The starting design was a 120-residue nanobody modelled against a largely helical face of a bacterial DUF4326 domain-containing protein.

Target sequence: MPTRIQRRRTKGWRMPPNTKYVGRPTQWGNPFTVGEEIPFLPGRKVADKRHAFSLFVGHAPLQAQLVIATRMNLRGFDLACWCPLDQPCHADVLLEIANA

Starting nanobody: DVQLVESGGGLVQAGGSLRLSCAASGFTISKYWMYWGRQAPGKGREWVSFILPLRGITAYASSVKGRFTISRDNAKNTLYLQMNNLKPEDTALYYCAKIDLKYAVPLISWGQGTQVTVSS

Predicted structure:
């Protein structure tokens, strides 16, 4: 089963085989940015990374083009982002969409 | 046939607790994106909490985070929402929903809902 991988800046770290990076600035990056307005809720800002994750959970499955692109391009791959593995991350949502 | 039947709503005083249940039939809840939504009188629908199928990751609307807990019992094919420290603004019709992502356009199925009324 595909898994989430933490991309690292340490010496010698390389992207494992069968792994795709899904952070910014790729098309799969979480569009909800901490400190910025929530596009569909004017006057409300993204408070923290957990809030950004929760917004992505509710948003992503309803975006037909993202769902299609995710299944077509990410199915069967491990997904890498910078987020620590002990915290939820938008890549977890993409894994669920791609491999459903 | 896909059916979702909510129960456990009622009248409760502010600060109280309720546990909502959503009995599912016609599909296996652990294989689908499941969520609780709510609709207050005169307002649009809003999602409250999600649980994701593959790894059971949960997410919550900021208005309920820390107070509500989504869970599922796969043996009973039932989704739950434990609601603690209820506030009058939580008054709404609560419904559970299933999102089917097998198609290019997501298909949402939902139940009739169960009323939650929180008095001050």
């Amino acid at each position: 089963m595909p898994t989430r991988i933490q991309r690292r800046r340490t010496k010698g770290w390389r992207m494992p085989p069968n792994t795709k990076y899904v952070g910014r600035p790729t098309q799969w990056g979480n569009p909800f940015t901490v400190g910025e307005e929530i596009p569909f809720l004017p006057g409300r800002k993204v408070a923290d990374k957990r809030h950004a994750f929760s917004l992505f959970v509710g948003h992503a499955p309803l975006q037909a083009q993202l769902v299609i692109a995710t299944r077509m391009n990410l199915r069967g791959f491990d997904l890498a982002c910078w987020c620590p593995l002990d915290q939820p991350c938008h890549a977890d949502v993409l894994l669920e969409i791609a491999n459903a | 046939d896909v059916q979702l039947v909510e129960s456990g709503g009622g009248l409760v005083q502010a600060g109280g607790s309720l546990r909502l249940s959503c009995a599912a039939s016609g599909f296996t809840i652990s294989k689908y994106w499941m969520y609780w939504g709510r609709q207050a009188p005169g307002k649009g629908r809003e999602w409250v909490s999600f649980i994701l199928p593959l790894r059971g990751i949960t997410a919550y609307a900021s208005s309920v985070k820390g107070r509500f807990t989504i869970s599922r019992d796969n043996a009973k094919n039932t989704l739950y929402l434990q609601m603690n420290n209820l506030k009058p603004e939580d008054t709404a019709l609560y419904y559970c929903a299933k999102i089917d992502l097998k198609y290019a356009v997501p298909l949402i199925s939902w139940g009739q809902g169960t009323q939650v009324t929180v008095s001050s």

All structures and binding outcomes here were computed, not measured. Numbering is sequential along each chain, following no antibody scheme.

Binder Trp33, in CDR1, lay against target Val57, Pro61, Val93, Glu96 and Ile97. CDR2 gathered around target Glu96 and Asp92, CDR3 reached target Pro61 and Arg71, and framework Trp47 covered target Ser54 and Gly58. Each variant was made by mutating the current lead, initially this nanobody, and mutations were retained only where stated.

## Variant 1

Leu52 to Val shortened a side chain touching target Glu96, and Ala104 to Gly trimmed a residue grazing target Ala64, Ile68 and Arg71. The predicted outcome, relative to the current lead, was a loss. No reliable binding mode emerged, leaving the cause unresolved.

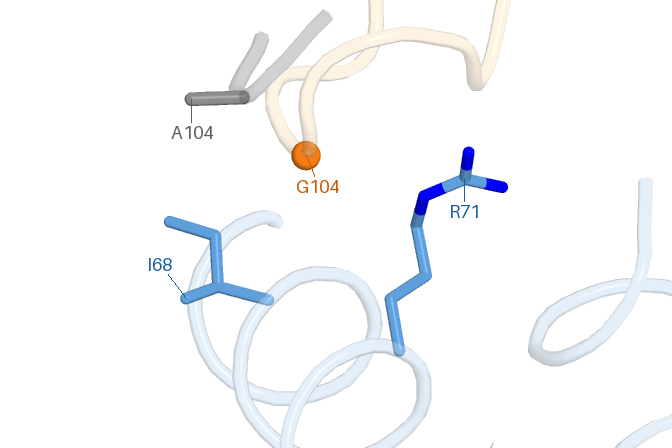
Ala104 to Gly, with the old residue gray, the new one orange, and target Ile68 and Arg71 blue. Each close-up shows one of several predicted models, with close polar atoms joined by dashes; the text goes by what most predictions agree on, which may be fewer bonds.

## Variant 2

Leu54 to Ile accompanied Arg55 to Val. Leu54 had touched target Met1, Glu96 and Asn99, Arg55 had formed a salt bridge with target Asp92, and both backbones had hydrogen-bonded to target Glu96. Set against the current lead, the variant showed inferior modelled binding. Its placement was uncertain. Losing the positive charge or branching near the backbone may have contributed.

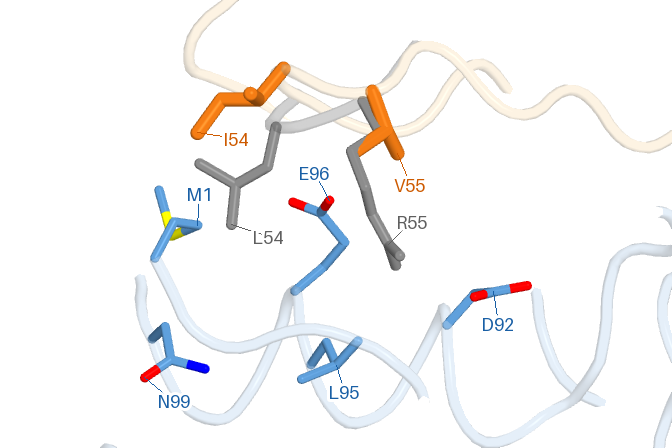
Leu54 to Ile and Arg55 to Val, near target Met1, Asp92, Glu96 and Asn99.

## Variant 3

Trp33 to Val removed the ring spanning target Val57, Pro61, Val93, Glu96 and Ile97. Carrying it, the nanobody was predicted to bind far more weakly than the current lead. It could not be placed confidently, suggesting that valine, although hydrophobic, was too small to cover this mostly nonpolar patch.

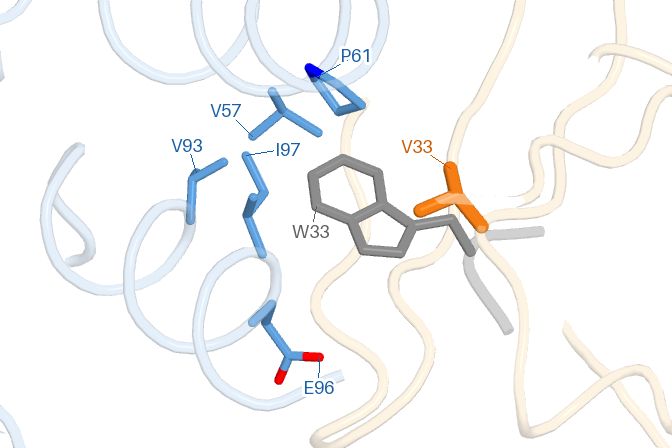
Trp33 to Val, amid target Val57, Pro61, Val93, Glu96 and Ile97.

## Variant 4

Trp33 to Asn, at that same patch, accompanied Ile99 to Leu, which altered a contact with target Pro61. The computed outcome was a large loss of binding. No dependable pose emerged. The mutations were not separated, but the result again fitted a need for a large ring at binder position 33.

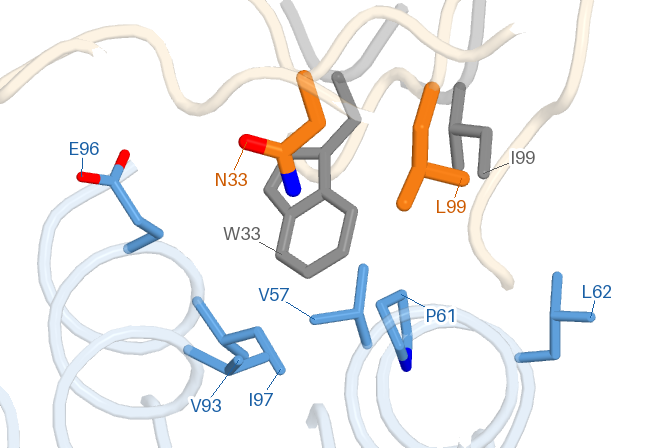
Trp33 to Asn and Ile99 to Leu, near target Val57, Pro61, Val93 and Ile97.

## Variant 5

Leu52 to Asp and Ile99 to Tyr replaced residues touching target Glu96 and Pro61, respectively. Relative to the current lead, the prediction was a large loss. The binding mode was unresolved. Aspartate may have repelled target Glu96, or tyrosine may have crowded its site.

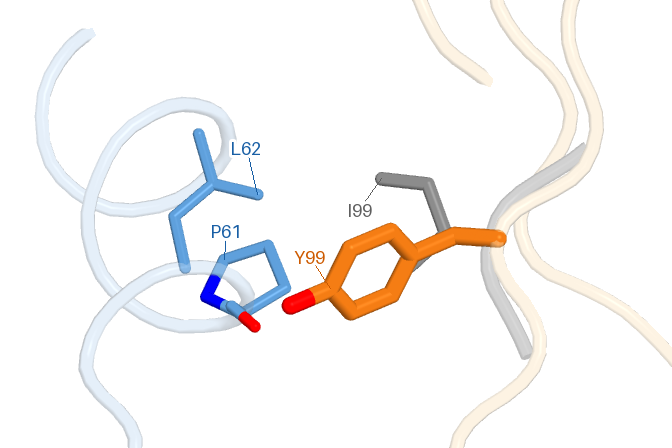
Ile99 to Tyr, superposed on the earlier pose, beside target Pro61 and Leu62.

## Variant 6

Ile57 to Thr accompanied Ala104 to Asp. Ile57 had contacted target Phe53 and Asp92, while Ala104 had skimmed target Ala64, Ile68 and Arg71. Modelled binding was inferior to the current lead's. Thr57 kept only target Phe53, and Asp104 met target Ile68. Either change could have been costly by placing a polar group beside hydrophobic surface.

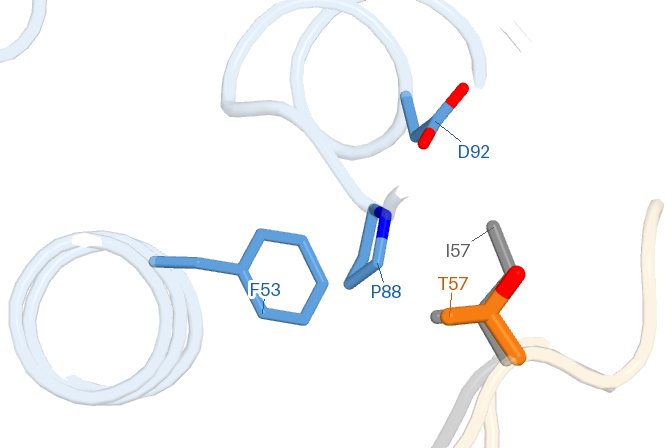
Ile57 to Thr, near target Phe53, Pro88 and Asp92.

## Variant 7

Ile57 to Leu reshaped the contact with target Phe53 and Asp92, while Val105 to Pro replaced a residue without a consistent partner. With both, the nanobody was predicted to bind more strongly, and it became the current lead.

Leu57 additionally reached target Pro88, and Pro105 brushed target Ala64, although contacts with target Ile97 and Met1 and binder Arg55's backbone hydrogen bond lapsed. Leucine may have fitted better, or proline may have stiffened CDR3.

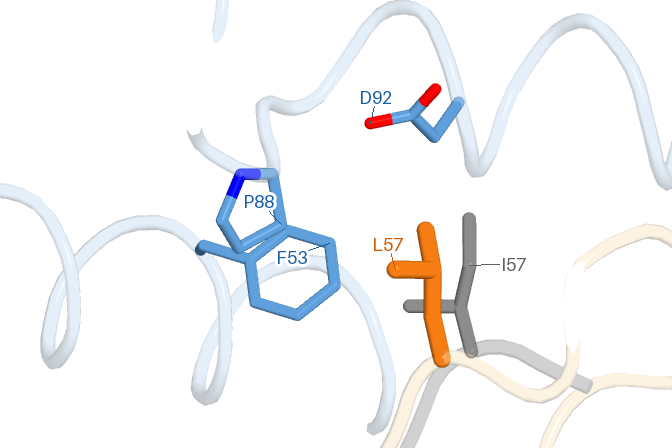
Ile57 to Leu, near target Phe53, Pro88 and Asp92.

## Variant 8

Pro106 to Glu changed a residue lightly touching target Pro61. The computed outcome was a loss of binding. Glu106 found no stable partner. Some contacts appeared elsewhere, but binder Leu101 lost its hydrogen bond to target Arg71 and binder Ala104 left target Ile68, suggesting that the proline had helped shape CDR3.

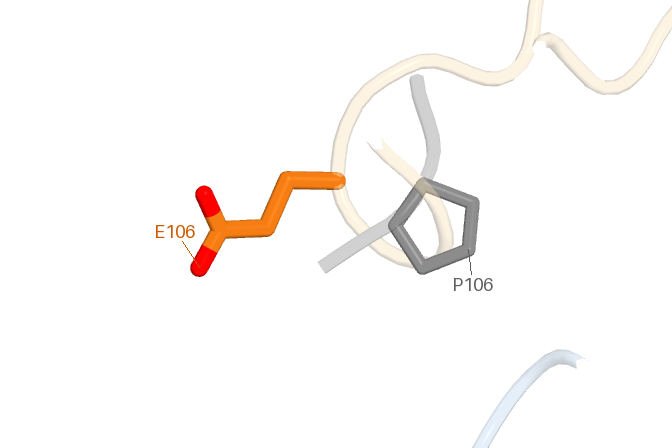
Pro106 to Glu, with the earlier binder superposed on the new pose.

## Variant 9

Leu54 to Val altered a residue touching and hydrogen-bonding to target Glu96, while Ala59 to Ile enlarged one resting against target Ser54 and Val57. The predicted result against the current lead was a large loss. No convincing pose emerged. Crowding by isoleucine and reduced reach by valine were both plausible causes.

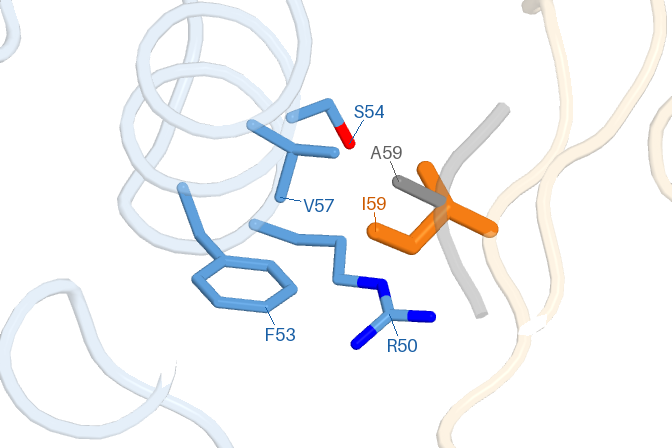
Ala59 to Ile, near target Arg50, Phe53, Ser54 and Val57.

## Variant 10

Pro53 to Gly and Pro105 to Ile removed prolines that contacted target Glu96 and grazed target Ala64, respectively. Modelled binding fell below the current lead's. Gly53 only skimmed target Glu96, and Ile105 made no lasting contact. Binder Trp33 gained a hydrogen bond to target Glu96 but left target Val57. Either loop may have become too flexible.

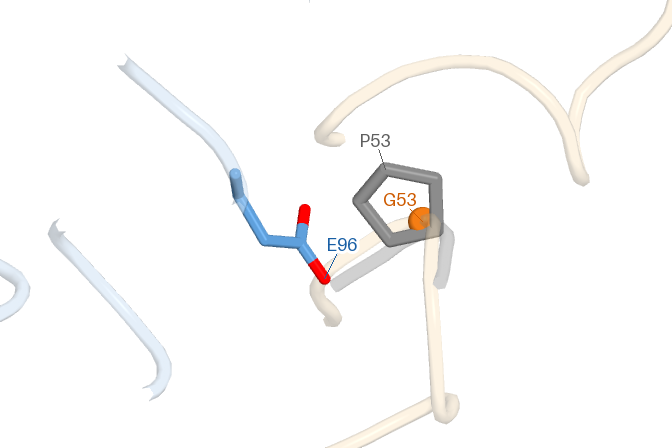
Pro53 to Gly, beside target Glu96.

## Variant 11

Leu57 to Thr changed the residue touching target Phe53, Pro88 and Asp92, while Pro105 to Val reverted the one brushing target Ala64. This nanobody was expected to bind far more weakly than the current lead. Its pose was indeterminate. Both previously retained mutations were gone, so lost hydrophobic contact, lost rigidity or both could have been responsible.

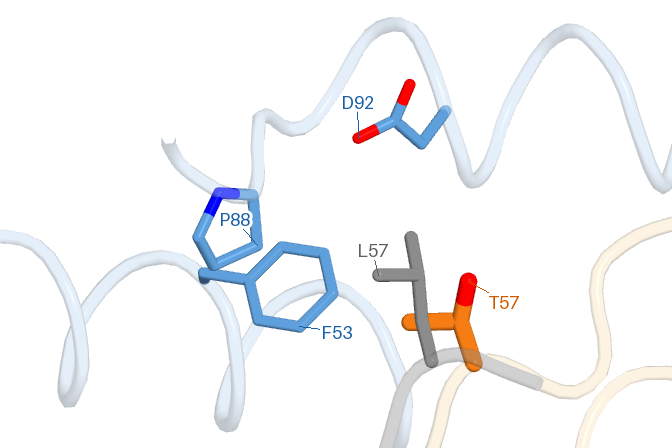
Leu57 to Thr, near target Phe53, Pro88 and Asp92.

## Variant 12

Leu101 to Gln replaced a side chain lying against target Pro61, Ile97 and Ala100. The outcome was a predicted loss of binding. Gln101 kept the backbone hydrogen bond to target Arg71 but lost all three nonpolar contacts, and binder Leu57 left target Phe53 and Pro88. A polar amide probably suited this hydrophobic site poorly.

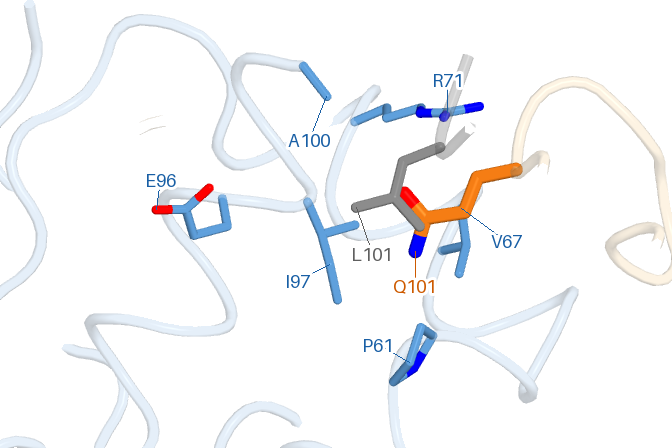
Leu101 to Gln, amid target Pro61, Arg71, Ile97 and Ala100.

## Variant 13

Pro53 to Asn altered a contact with target Glu96. Compared with the current lead, computed binding was essentially unchanged. Asn53 made a backbone hydrogen bond to that glutamate, which binder Trp33 also hydrogen-bonded, while binder Ala104 left target Ile68. Gains and losses may have balanced, and proline appeared dispensable here.

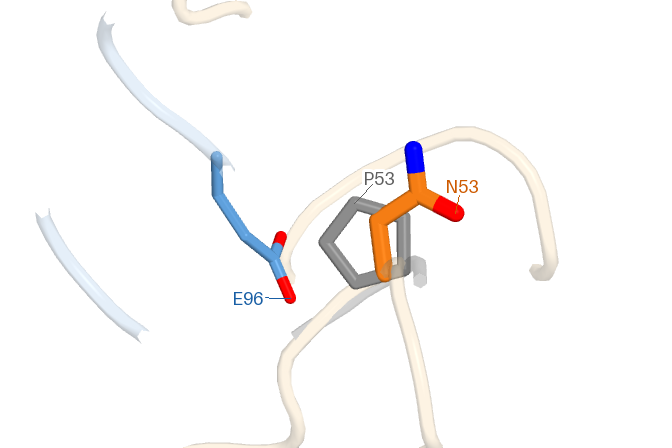
Pro53 to Asn, beside target Glu96.

## Variant 14

Lys102 to Tyr changed a residue with a backbone hydrogen bond to target Arg71. Predicted binding was indistinguishable from the current lead's. Tyr102 kept the bond, which presumably depended little on the side chain. Binder Trp33 regained target Ile97, binder Ile99 met target Pro61, and binder Arg55 recovered its backbone hydrogen bond, without evident benefit.

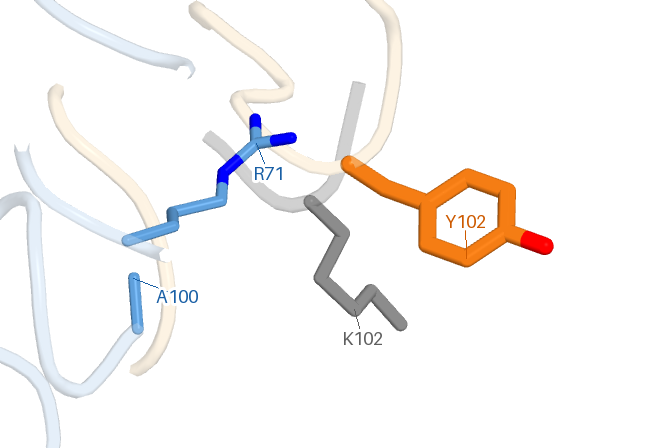
Lys102 to Tyr, near target Arg71 and Ala100.

## Variant 15

Arg55 to Lys replaced a residue that paired with target Asp92 but also approached the positively charged target Arg4. Carrying it, the nanobody was predicted to bind more strongly, and it became the current lead.

Lys55 kept the salt bridge without the like-charge approach, although binder Leu57 left target Pro88. The backbone hydrogen bond to target Glu96 and contacts with target Ile97 and Pro61 also returned. Since these had not helped the preceding variant, reduced repulsion seemed the likelier explanation.

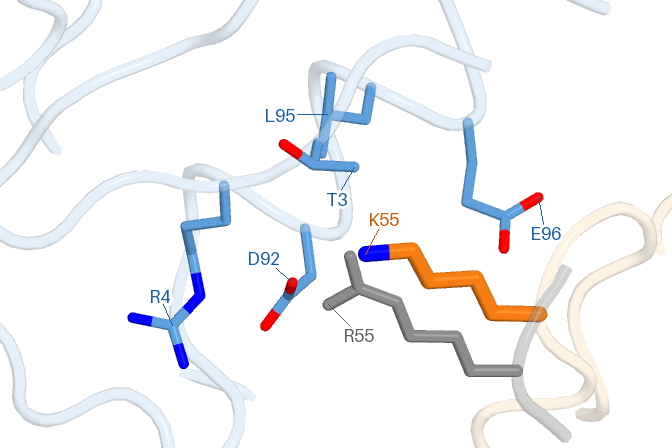
Arg55 to Lys, near target Arg4, Asp92 and Glu96.

## Variant 16

Ile29 to Val changed a CDR1 residue lacking persistent target contact, while Ile99 to Leu changed one touching target Pro61. The computed outcome was a gain in binding, and both entered the current lead. Val29 still had no partner and Leu99 still touched target Pro61, so contacts did not explain the gain. Leucine's acceptability here further implicated Trp33 to Asn in variant 4.

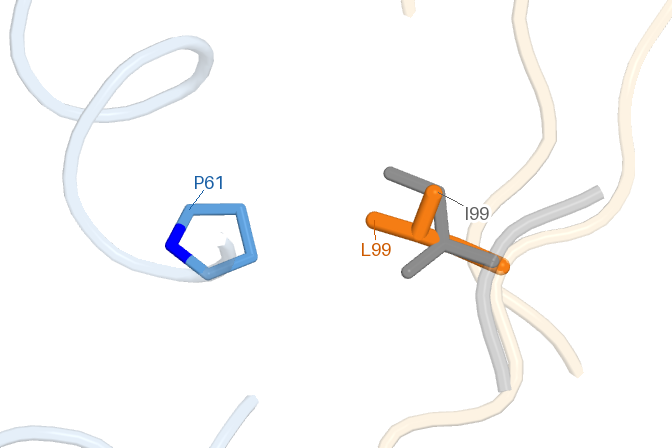
Ile99 to Leu, beside target Pro61.

## Variant 17

Leu52 to Val and Leu54 to Val shortened two side chains contacting target Glu96, the latter also reaching target Met1 and Asn99. Relative to the current lead, the predicted outcome was a large loss. No trustworthy pose emerged. As with earlier paired changes at these positions, the result suggested that leucine's length and shape mattered, without isolating either site.

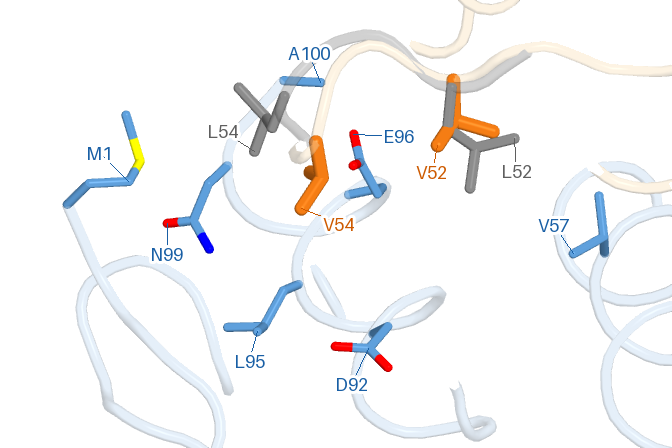
Leu52 to Val and Leu54 to Val, superposed on the earlier pose, near target Met1, Glu96 and Asn99.

## Final design and target preferences

Variant 16 was the best design, with predicted binding far better than the start's and a confidently modelled interface. It carried Ile29 to Val, Arg55 to Lys, Ile57 to Leu, Ile99 to Leu and Val105 to Pro.

Final nanobody: DVQLVESGGGLVQAGGSLRLSCAASGFTVSKYWMYWGRQAPGKGREWVSFILPLKGLTAYASSVKGRFTISRDNAKNTLYLQMNNLKPEDTALYYCAKLDLKYAPPLISWGQGTQVTVSS

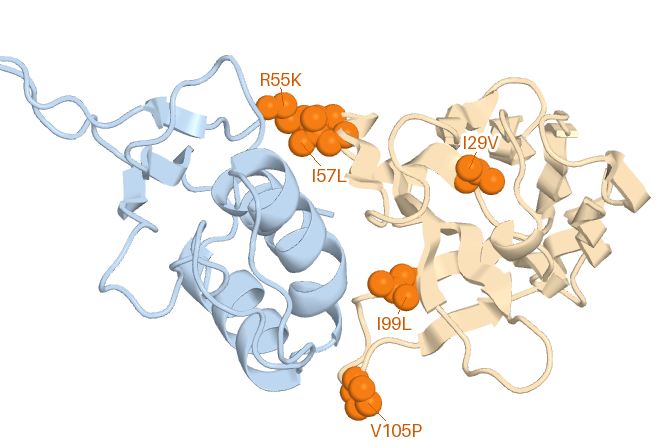
The final complex, with the target pale blue, the binder pale orange and side chains differing from the start as orange spheres.

The clearest predicted preferences came from single mutations in the binder: a large aromatic Trp33 over the patch around target Val57, Pro61 and Val93, a hydrophobic Leu101 against target Pro61 and Ile97, a positive Lys55 pairing with target Asp92 while clearing target Arg4, and Pro106, probably for loop shape. Paired mutations less directly supported leucines at binder positions 52 and 54 around target Glu96, at 57 against target Phe53 and at 99 against target Pro61, along with a small Ala59 and a rigid Pro105. Binder positions 53 and 102 tolerated asparagine and tyrosine, respectively.

Overall, the predictions favored well-fitted hydrophobic side chains beside a carefully placed salt bridge. They disfavored shrinking those side chains, making them polar, or loosening CDR3.